Side-chain swaps in a nanobody designed against a HigA2-like protein

The target was a HigA2-like helix-turn-helix domain-containing protein.

Target sequence: MASAVKKLKCGTSMERALNKRAADKVCDGVKKRLRNAIVAEIADKGYTNSEVCSMTCVPSSRVRELKEKQGDGFQLETLLRMAITLKLDVEMVAFWNHDVIKARVKIS

Starting nanobody, numbered sequentially along the chain: QLQLVESGGGLVQAGGSMRLSCAASRNINDYRMGWHRQAPGKQRELVAKISGGTTYYADSVKGRFTISRDNTKNTVYLQMNSLKVEDTAVYYCAALDLSTYDFYWGQGTQVTVSS

Predicted structure:
């Protein structure tokens, strides 16, 4: 495919790196909001790490890590499963506002 | 960073009343404000919360406790009436940022209800 060759060489690798960095930053923000909301629900209900483990199937030591760190050790899928098993309603929207990617997260 | 400072705790006899205050370091309009308590040997539990005029109370305090806020003073209150010995605990002010879900705690104020 001839149309791909020139674009890949000039500016394309920088554009891909910038796009990935922007997407990663948005994803990190969504993960942080999910983590914070999960921790707040645990605080509201007074759950022990053991009780959270029983409800979410996440080991108690990992629950402790969640509470103690704003931490990079949790994948988005894991955080979403935790929110669901703790019966939080989660709405996530990713959208472009002009050429800036943004995300909105509502958890209730 | 939001800072929260509780005041108003102390010793009170059963059946008495007490009002706790929590002063916030900035505007609290976009926060869910709340009170939690922790009795000796027990886990911290939600007592009351307020967001946008909507309130919630734990069953153990319904009808006896009232949460309110004064946005002009960036202050939230917990009015506690008909106090019982089992209400003895450290009471913590809490704030949840409704956009980031960052959660902030005060340092706590002791409430002791004697029989």
């Amino acid at each position: 495919m001839a149309s791909a060759v020139k674009k890949l060489k000039c500016g394309t690798s920088m554009e891909r790196a910038l796009n990935k960095r922007a997407a990663d930053k948005v994803c990190d923000g969504v993960k942080k909001r999910l983590r914070n909301a999960i921790v707040a629900e645990i605080a509201d209900k007074g759950y022990t790490n053991s009780e959270v483990c029983s409800m979410t199937c996440v080991p108690s030591s990992r629950v402790r890590e969640l509470k103690e760190k704003q931490g990079d050790g949790f994948q988005l899928e894991t955080l979403l499963r935790m929110a669901i098993t703790l019966k939080l309603d989660v709405e996530m929207v990713a959208f472009w506002n002009h050429d800036v990617i943004k995300a909105r997260v509502k958890i209730s | 960073q939001l800072q929260l400072v509780e005041s108003g705790g102390g010793l009170v006899q059963a059946g008495g009343s007490m009002r706790l205050s929590c002063a916030a370091s900035r505007n609290i309009n976009d926060y869910r404000m709340g009170w939690h308590r922790q009795a000796p040997g027990k886990q911290r539990e939600l007592v009351a919360k307020i967001s946008g005029g909507t309130t919630y109370y734990a069953d153990s305090v319904k009808g006896r406790f009232t949460i309110s806020r004064d946005n002009t003073k960036n202050t939230v209150y917990l009015q506690m009436n008909s106090l019982k010995v089992e209400d003895t605990a450290v009471y913590y002010c809490a704030a949840l940022d409704l956009s980031t879900y960052d959660f902030y705690w005060g340092q706590g104020t002791q409430v002791t209800v004697s029989s």

All structures were computed, and changes in binding reflect how a prediction scored each variant's interface, not any measurement.

1. The first trial made the swap R32T in the binder's CDR1, where the arginine formed a salt bridge with target D44. The variant was inferior by the score, and the starting design remained the parent, the design on which the next swap was made. No reliable pose emerged, but a short, neutral threonine presumably could not replace the arginine's reach or charge.

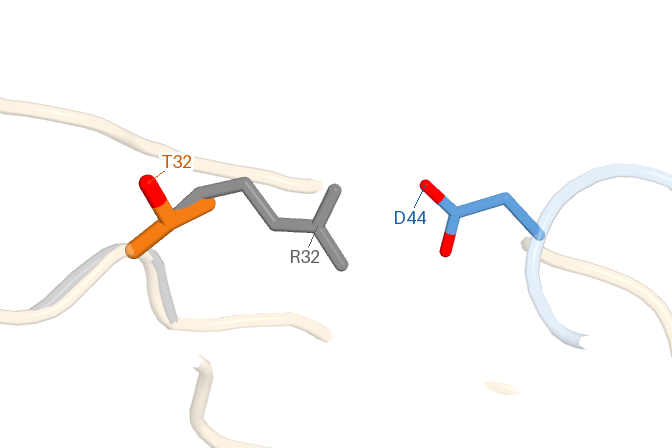
R32T beside target D44, with the variant laid onto the parent's pose, the old side chain gray, the new one orange and target residues blue. Dashes in these pictures mark polar contacts in a single prediction; the text goes by what most predictions agree on, which may be fewer bonds.

2. Y101F removed the hydroxyl from a CDR3 tyrosine that lay against target R33, N36, A37 and I107 and hydrogen-bonded to the I107 backbone. It came out behind the parent in the prediction. The binder could not be placed with confidence. Since phenylalanine retains the ring, the missing hydrogen bond was the likeliest cause.

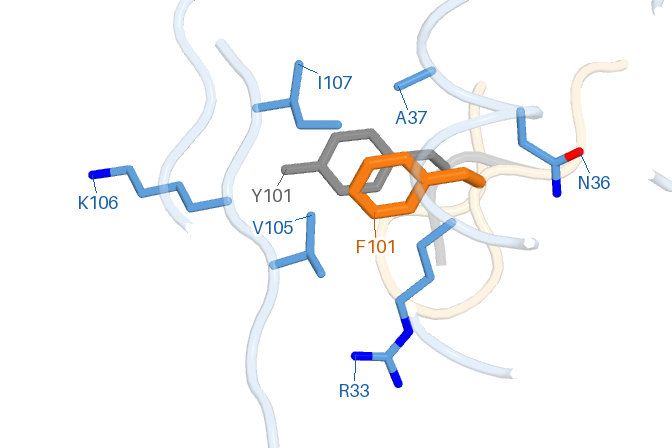
Y101F among target R33, N36, A37 and I107.

3. R32K and S99D were made together, at the arginine paired with target D44 and at a CDR3 serine whose backbone hydrogen-bonded to target R33. By the score, the pair was inferior to the parent, and its geometry was uncertain. Lysine keeps the positive charge but lacks the flat guanidinium group that pairs well with a carboxylate. That may have mattered, although this trial did not separate the swaps.

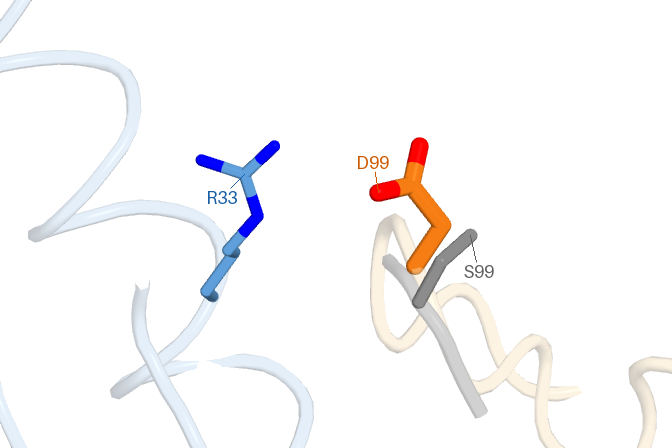
S99D next to target R33.

4. S99D was next combined with D102E. In the parent, S99 made its backbone bond to target R33, and D102 hydrogen-bonded to target N36. The combination came out ahead in the prediction and became the parent. D99 kept the backbone bond, while E102 only grazed target K32 and N36. Extra negative charge near the target's basic K32 and R33 may have helped, but the contacts showed no clear gain, and neither swap could be credited alone.

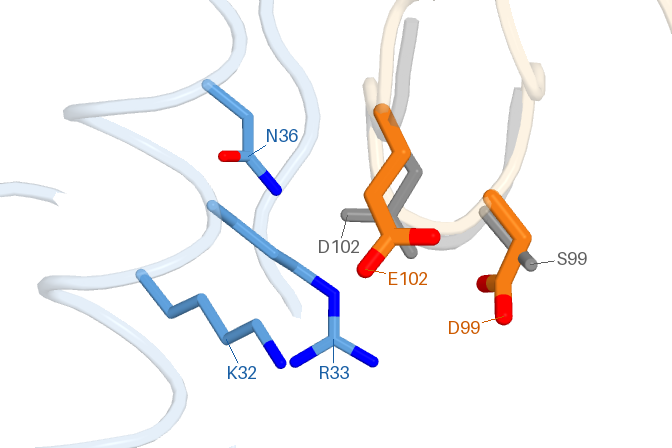
S99D and D102E with target K32, R33 and N36.

5. R32Y put an aromatic ring in place of the binder arginine that bridged to target D44. This variant fell far behind the parent in the prediction and yielded no dependable pose. Tyrosine has length and can donate a hydrogen bond, but it carries no positive charge, so it was probably a poor partner for the aspartate.

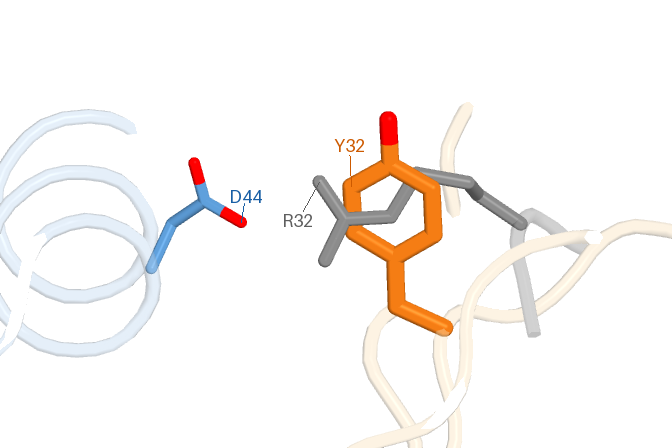
R32Y beside target D44.

6. T100W and Y101N changed adjacent CDR3 residues: the threonine whose backbone bonded to target N36, and the tyrosine lying between the target's helix and its strand residue I107. The result was far inferior to the parent by the score. Without a trustworthy pose, the effect of added bulk at 100 could not be told from that of the lost ring at 101, though asparagine would be expected to cover much less of the target than tyrosine.

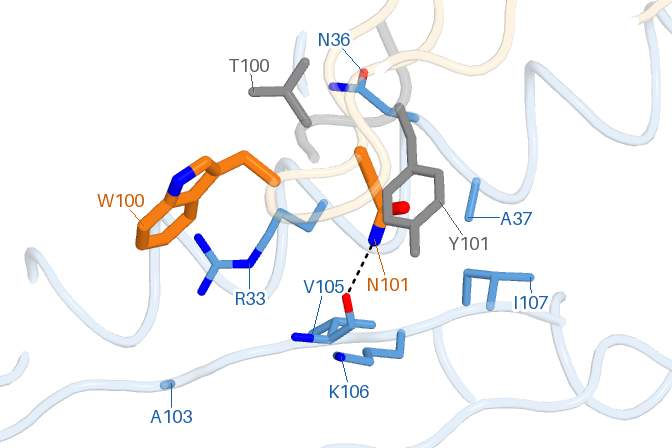
T100W and Y101N with target R33, N36, A37 and I107.

7. T100D placed an acid where the binder's threonine had engaged target N36 through its backbone. Superior by the score, the swap was carried forward. D100 preserved the backbone bond and added a salt bridge to target K32. The gain plausibly came from giving this side chain a charge that complemented the basic stretch of the target helix, without disturbing the main-chain contact.

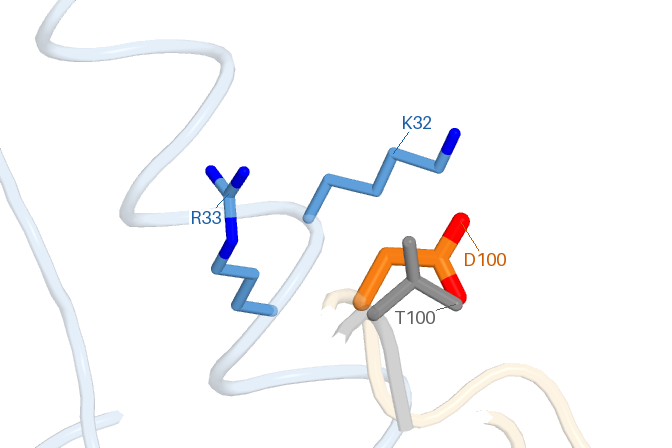
T100D near target K32 and R33.

8. F103W enlarged a CDR3 ring that rested on target A40 and A43. The prediction put the variant far behind the parent. Its placement was unresolved, so the cause could only be inferred: two alanines on a helix offer a shallow surface, and the larger indole may not have fitted there without displacing the rest of the loop.

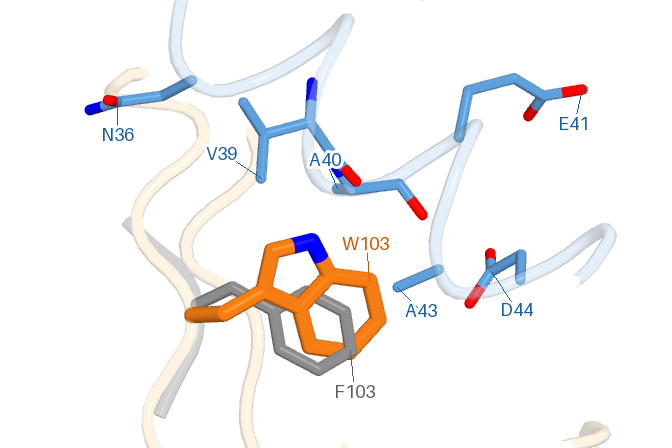
F103W laid onto the parent's pose, with target A40, A43, D44 and nearby residues.

9. F103L exchanged the same ring, over target A40 and A43, for a branched aliphatic side chain. This variant proved superior by the score and became the parent. L103 made only glancing contact with the two alanines, and binder Y101 no longer leaned on target R33. These lighter contacts did not explain the gain, although the contrast with tryptophan suggested that less bulk at 103 let the loop settle more easily.

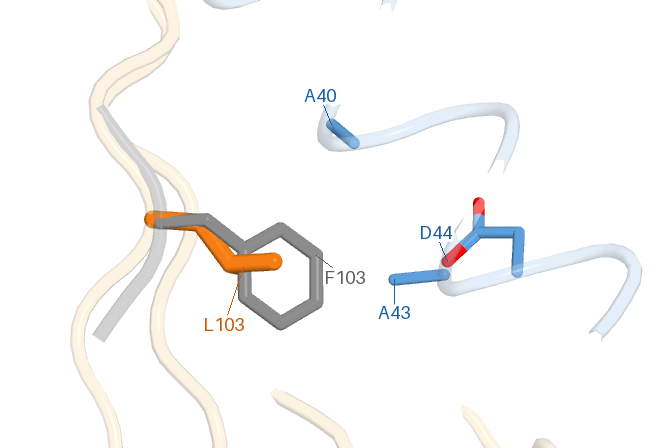
F103L with target A40, A43 and D44.

10. D99P replaced a binder aspartate that, in this parent, held target R33 through both a backbone hydrogen bond and a salt bridge. It came out behind in the prediction. P99 scarcely reached R33, and binder D100 switched its salt bridge from target K32 to R33. Proline has neither a charge nor a backbone NH, and it restricts the loop's shape; any of these could have contributed.

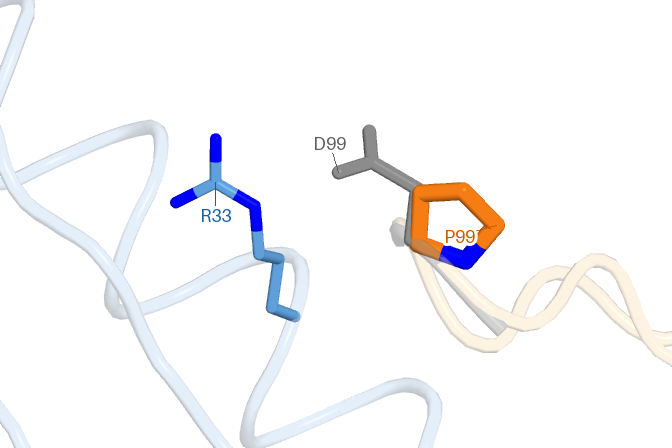
D99P next to target R33.

11. D99S and Y101R together removed the acid paired with target R33 and the tyrosine contacting target N36, A37 and I107. The variant was far inferior to the parent by the score. In a shifted pose, R101 bridged to target E41 and lay against A37, L88, I107 and S108, while S99 only brushed target K106 and I107. Contacts around target D44 were rearranged, binder Q43 left target T48, and binder D100 lost target K32. The new ion pair apparently did not offset this wider disruption.

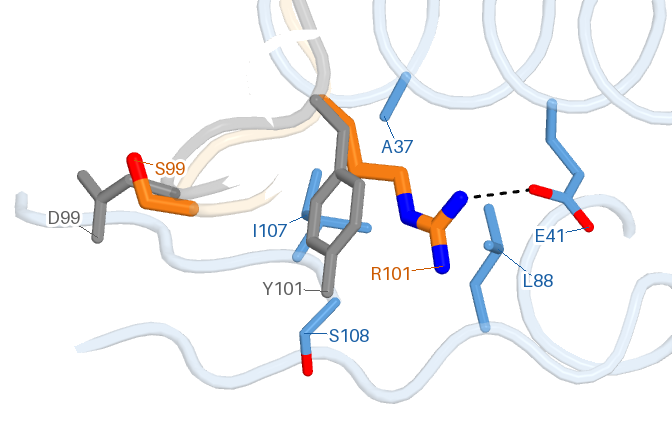
D99S and Y101R with target A37, E41, L88, I107 and S108, the old binder laid onto the new pose.

12. K49N altered the CDR2 lysine that formed a salt bridge with target D44, while Y101T altered the tyrosine bonded to the backbone of target I107. Together they came out far behind the parent in the prediction, with no credible arrangement of the complex. Neutral asparagine cannot form the salt bridge, and threonine is much shorter than tyrosine, so both parts of the interface may have suffered, in unknown proportion.

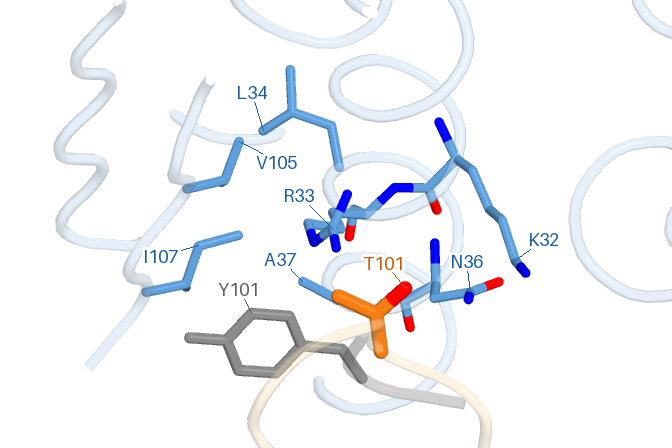
Y101T laid onto the parent's pose, with target R33, N36, A37 and I107.

13. Y101W introduced a larger aromatic group where the tyrosine met target N36, A37 and I107. By the score it was inferior to the parent. W101 covered those residues and target R33 as well, but made no hydrogen bond to the I107 backbone. As with phenylalanine, the result suggested that an aromatic surface alone could not replace a well-placed hydroxyl.

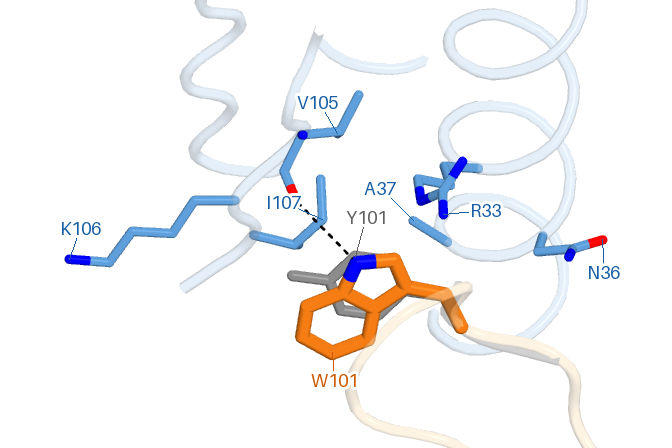
Y101W among target R33, N36, A37 and I107.

14. D100Y replaced the binder aspartate that paired with target K32 and bonded through its backbone to target N36. The parent stayed ahead in the prediction. Y100 kept the backbone bond, and both it and binder Y101 rested against target R33, but the salt bridge was gone. A bulky ring seemed to suit this position less well than a small acid, despite the added packing.

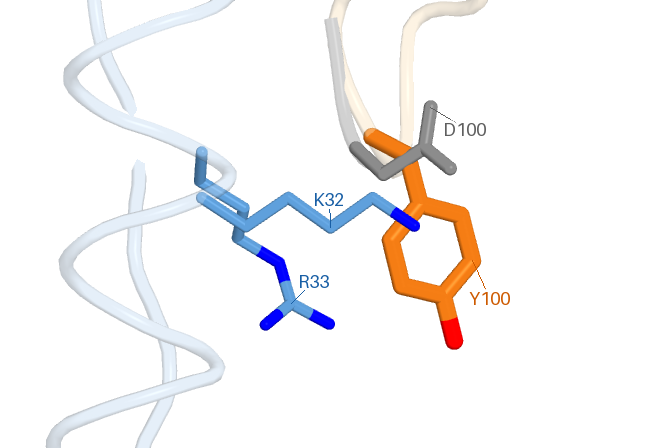
D100Y near target K32 and R33.

15. K49R exchanged one basic residue for another at the CDR2 salt bridge to target D44. The variant was far inferior to the parent by the score. R49 still formed the bridge, so the contacts did not account for the drop. One possibility was that the broader guanidinium fitted poorly at an aspartate already approached by binder R32 and L46.

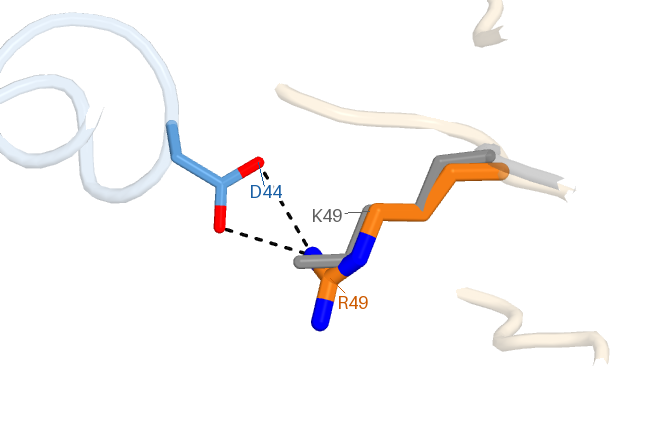
K49R beside target D44.

16. D100S and E102L removed two CDR3 acids. In the parent, D100 bridged to target K32, E102 bridged to target K69, and both hydrogen-bonded to target N36. The variant came out about level in the prediction, and the parent was retained. S100 kept the backbone bond, L102 lay against N36, and binder Y101 regained contact with target R33. New packing may have balanced the lost ion pairs, or one swap may have masked the other.

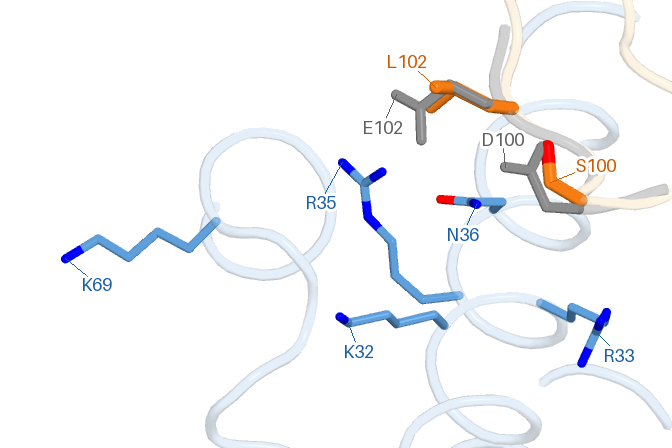
D100S and E102L with target K32, R33, N36 and K69.

17. D100T restored the starting threonine at the position paired with target K32, and Y101R replaced the tyrosine against target N36, A37 and I107. In the prediction, this pair finished far behind the parent, and no pose could be assigned reliably. Threonine had already been inferior to aspartate in trial 7, and losing the tyrosine probably added to the cost.

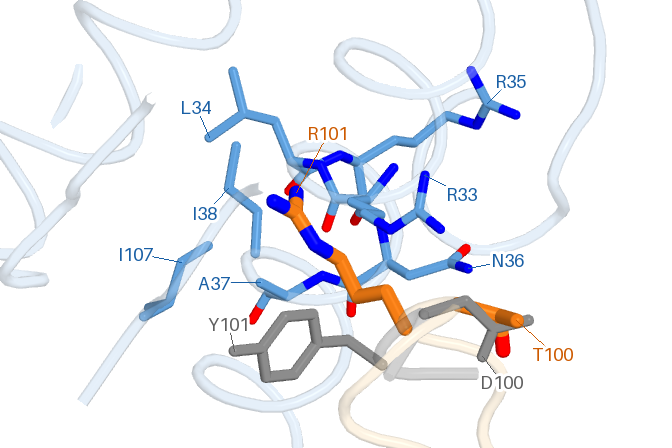
D100T and Y101R laid onto the parent's pose, with target R33, N36, A37 and I107.

18. Y101I put a branched, nonpolar side chain at the tyrosine's site on target N36, A37 and I107. It was far inferior to the parent by the score. I101 touched those residues and target V105, but lacked the hydrogen bond to I107. The binder's framework gained contacts with target D44 and G46, while binder K49, D99 and D100 all lost their salt bridges. The tyrosine therefore seemed to help align the wider interface in a way that hydrophobic contact alone did not.

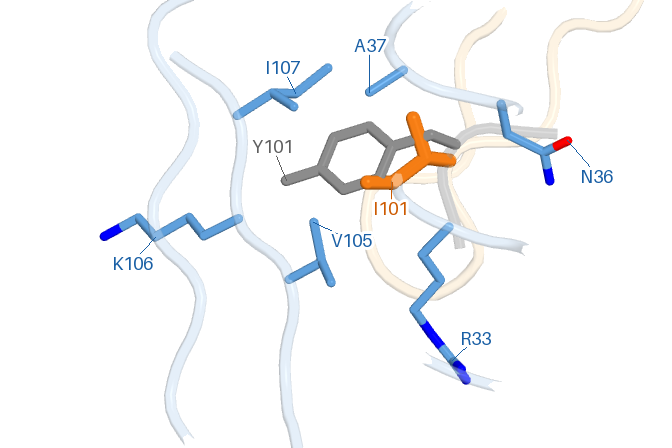
Y101I among target N36, A37, V105 and I107.

19. Y101R was made alone, removing the ring that contacted target N36, A37 and I107 and the hydroxyl that bonded to the I107 backbone. It came out far behind the parent in the prediction, with its position on the target unresolved. This swap was thus enough to cause a large loss without its companions from trials 11 and 17. A flexible cation was probably a poor substitute for the ring, particularly near target R33.

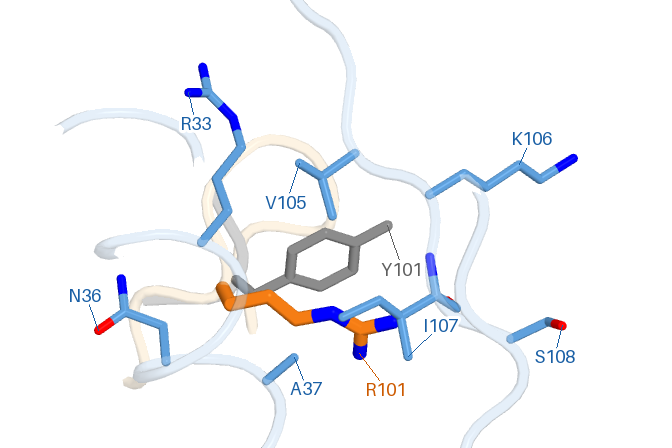
Y101R laid onto the parent's pose, with target R33, N36, A37 and I107.

The best design overall was the one from trial 9, which carried S99D, T100D, D102E and F103L. It was far superior to the start by the score, and its interface was predicted with moderate confidence.

Final sequence: QLQLVESGGGLVQAGGSMRLSCAASRNINDYRMGWHRQAPGKQRELVAKISGGTTYYADSVKGRFTISRDNTKNTVYLQMNSLKVEDTAVYYCAALDLDDYELYWGQGTQVTVSS

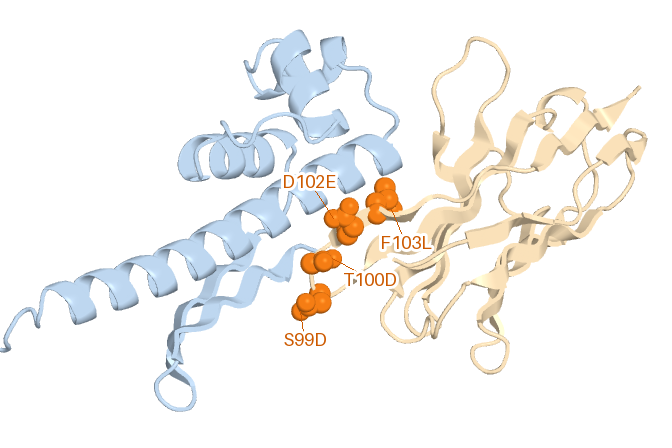
The whole final complex, with the target pale blue, the binder pale orange and the side chains that differ from the start as orange spheres.

The predictions favored a binder anchored at two sites on this target. At one, binder Y101 laid its ring against target N36, A37 and I107 and hydrogen-bonded to the I107 backbone. Other aromatics were inferior there, and every variant with a nonaromatic residue was far inferior. At the other, binder R32 and K49 formed salt bridges with target D44, supported by framework L46 on the same aspartate and framework Q43 on target T48. Positive charge alone did not appear sufficient, since arginine could not stand in for K49.

Around the tyrosine, the predictions favored acids at binder positions 99, 100 and 102, facing target R33, K32 and K69 respectively. Only D100 had its benefit isolated as a single gain, and serine at 100 with leucine at 102 did about as well as the two acids. At 103, leucine was preferred to either aromatic tried. The changes to avoid, on these predictions, were proline at 99, a bulky ring at 100, tryptophan at 103, and replacement of binder R32, K49 or Y101, even by a close chemical relative.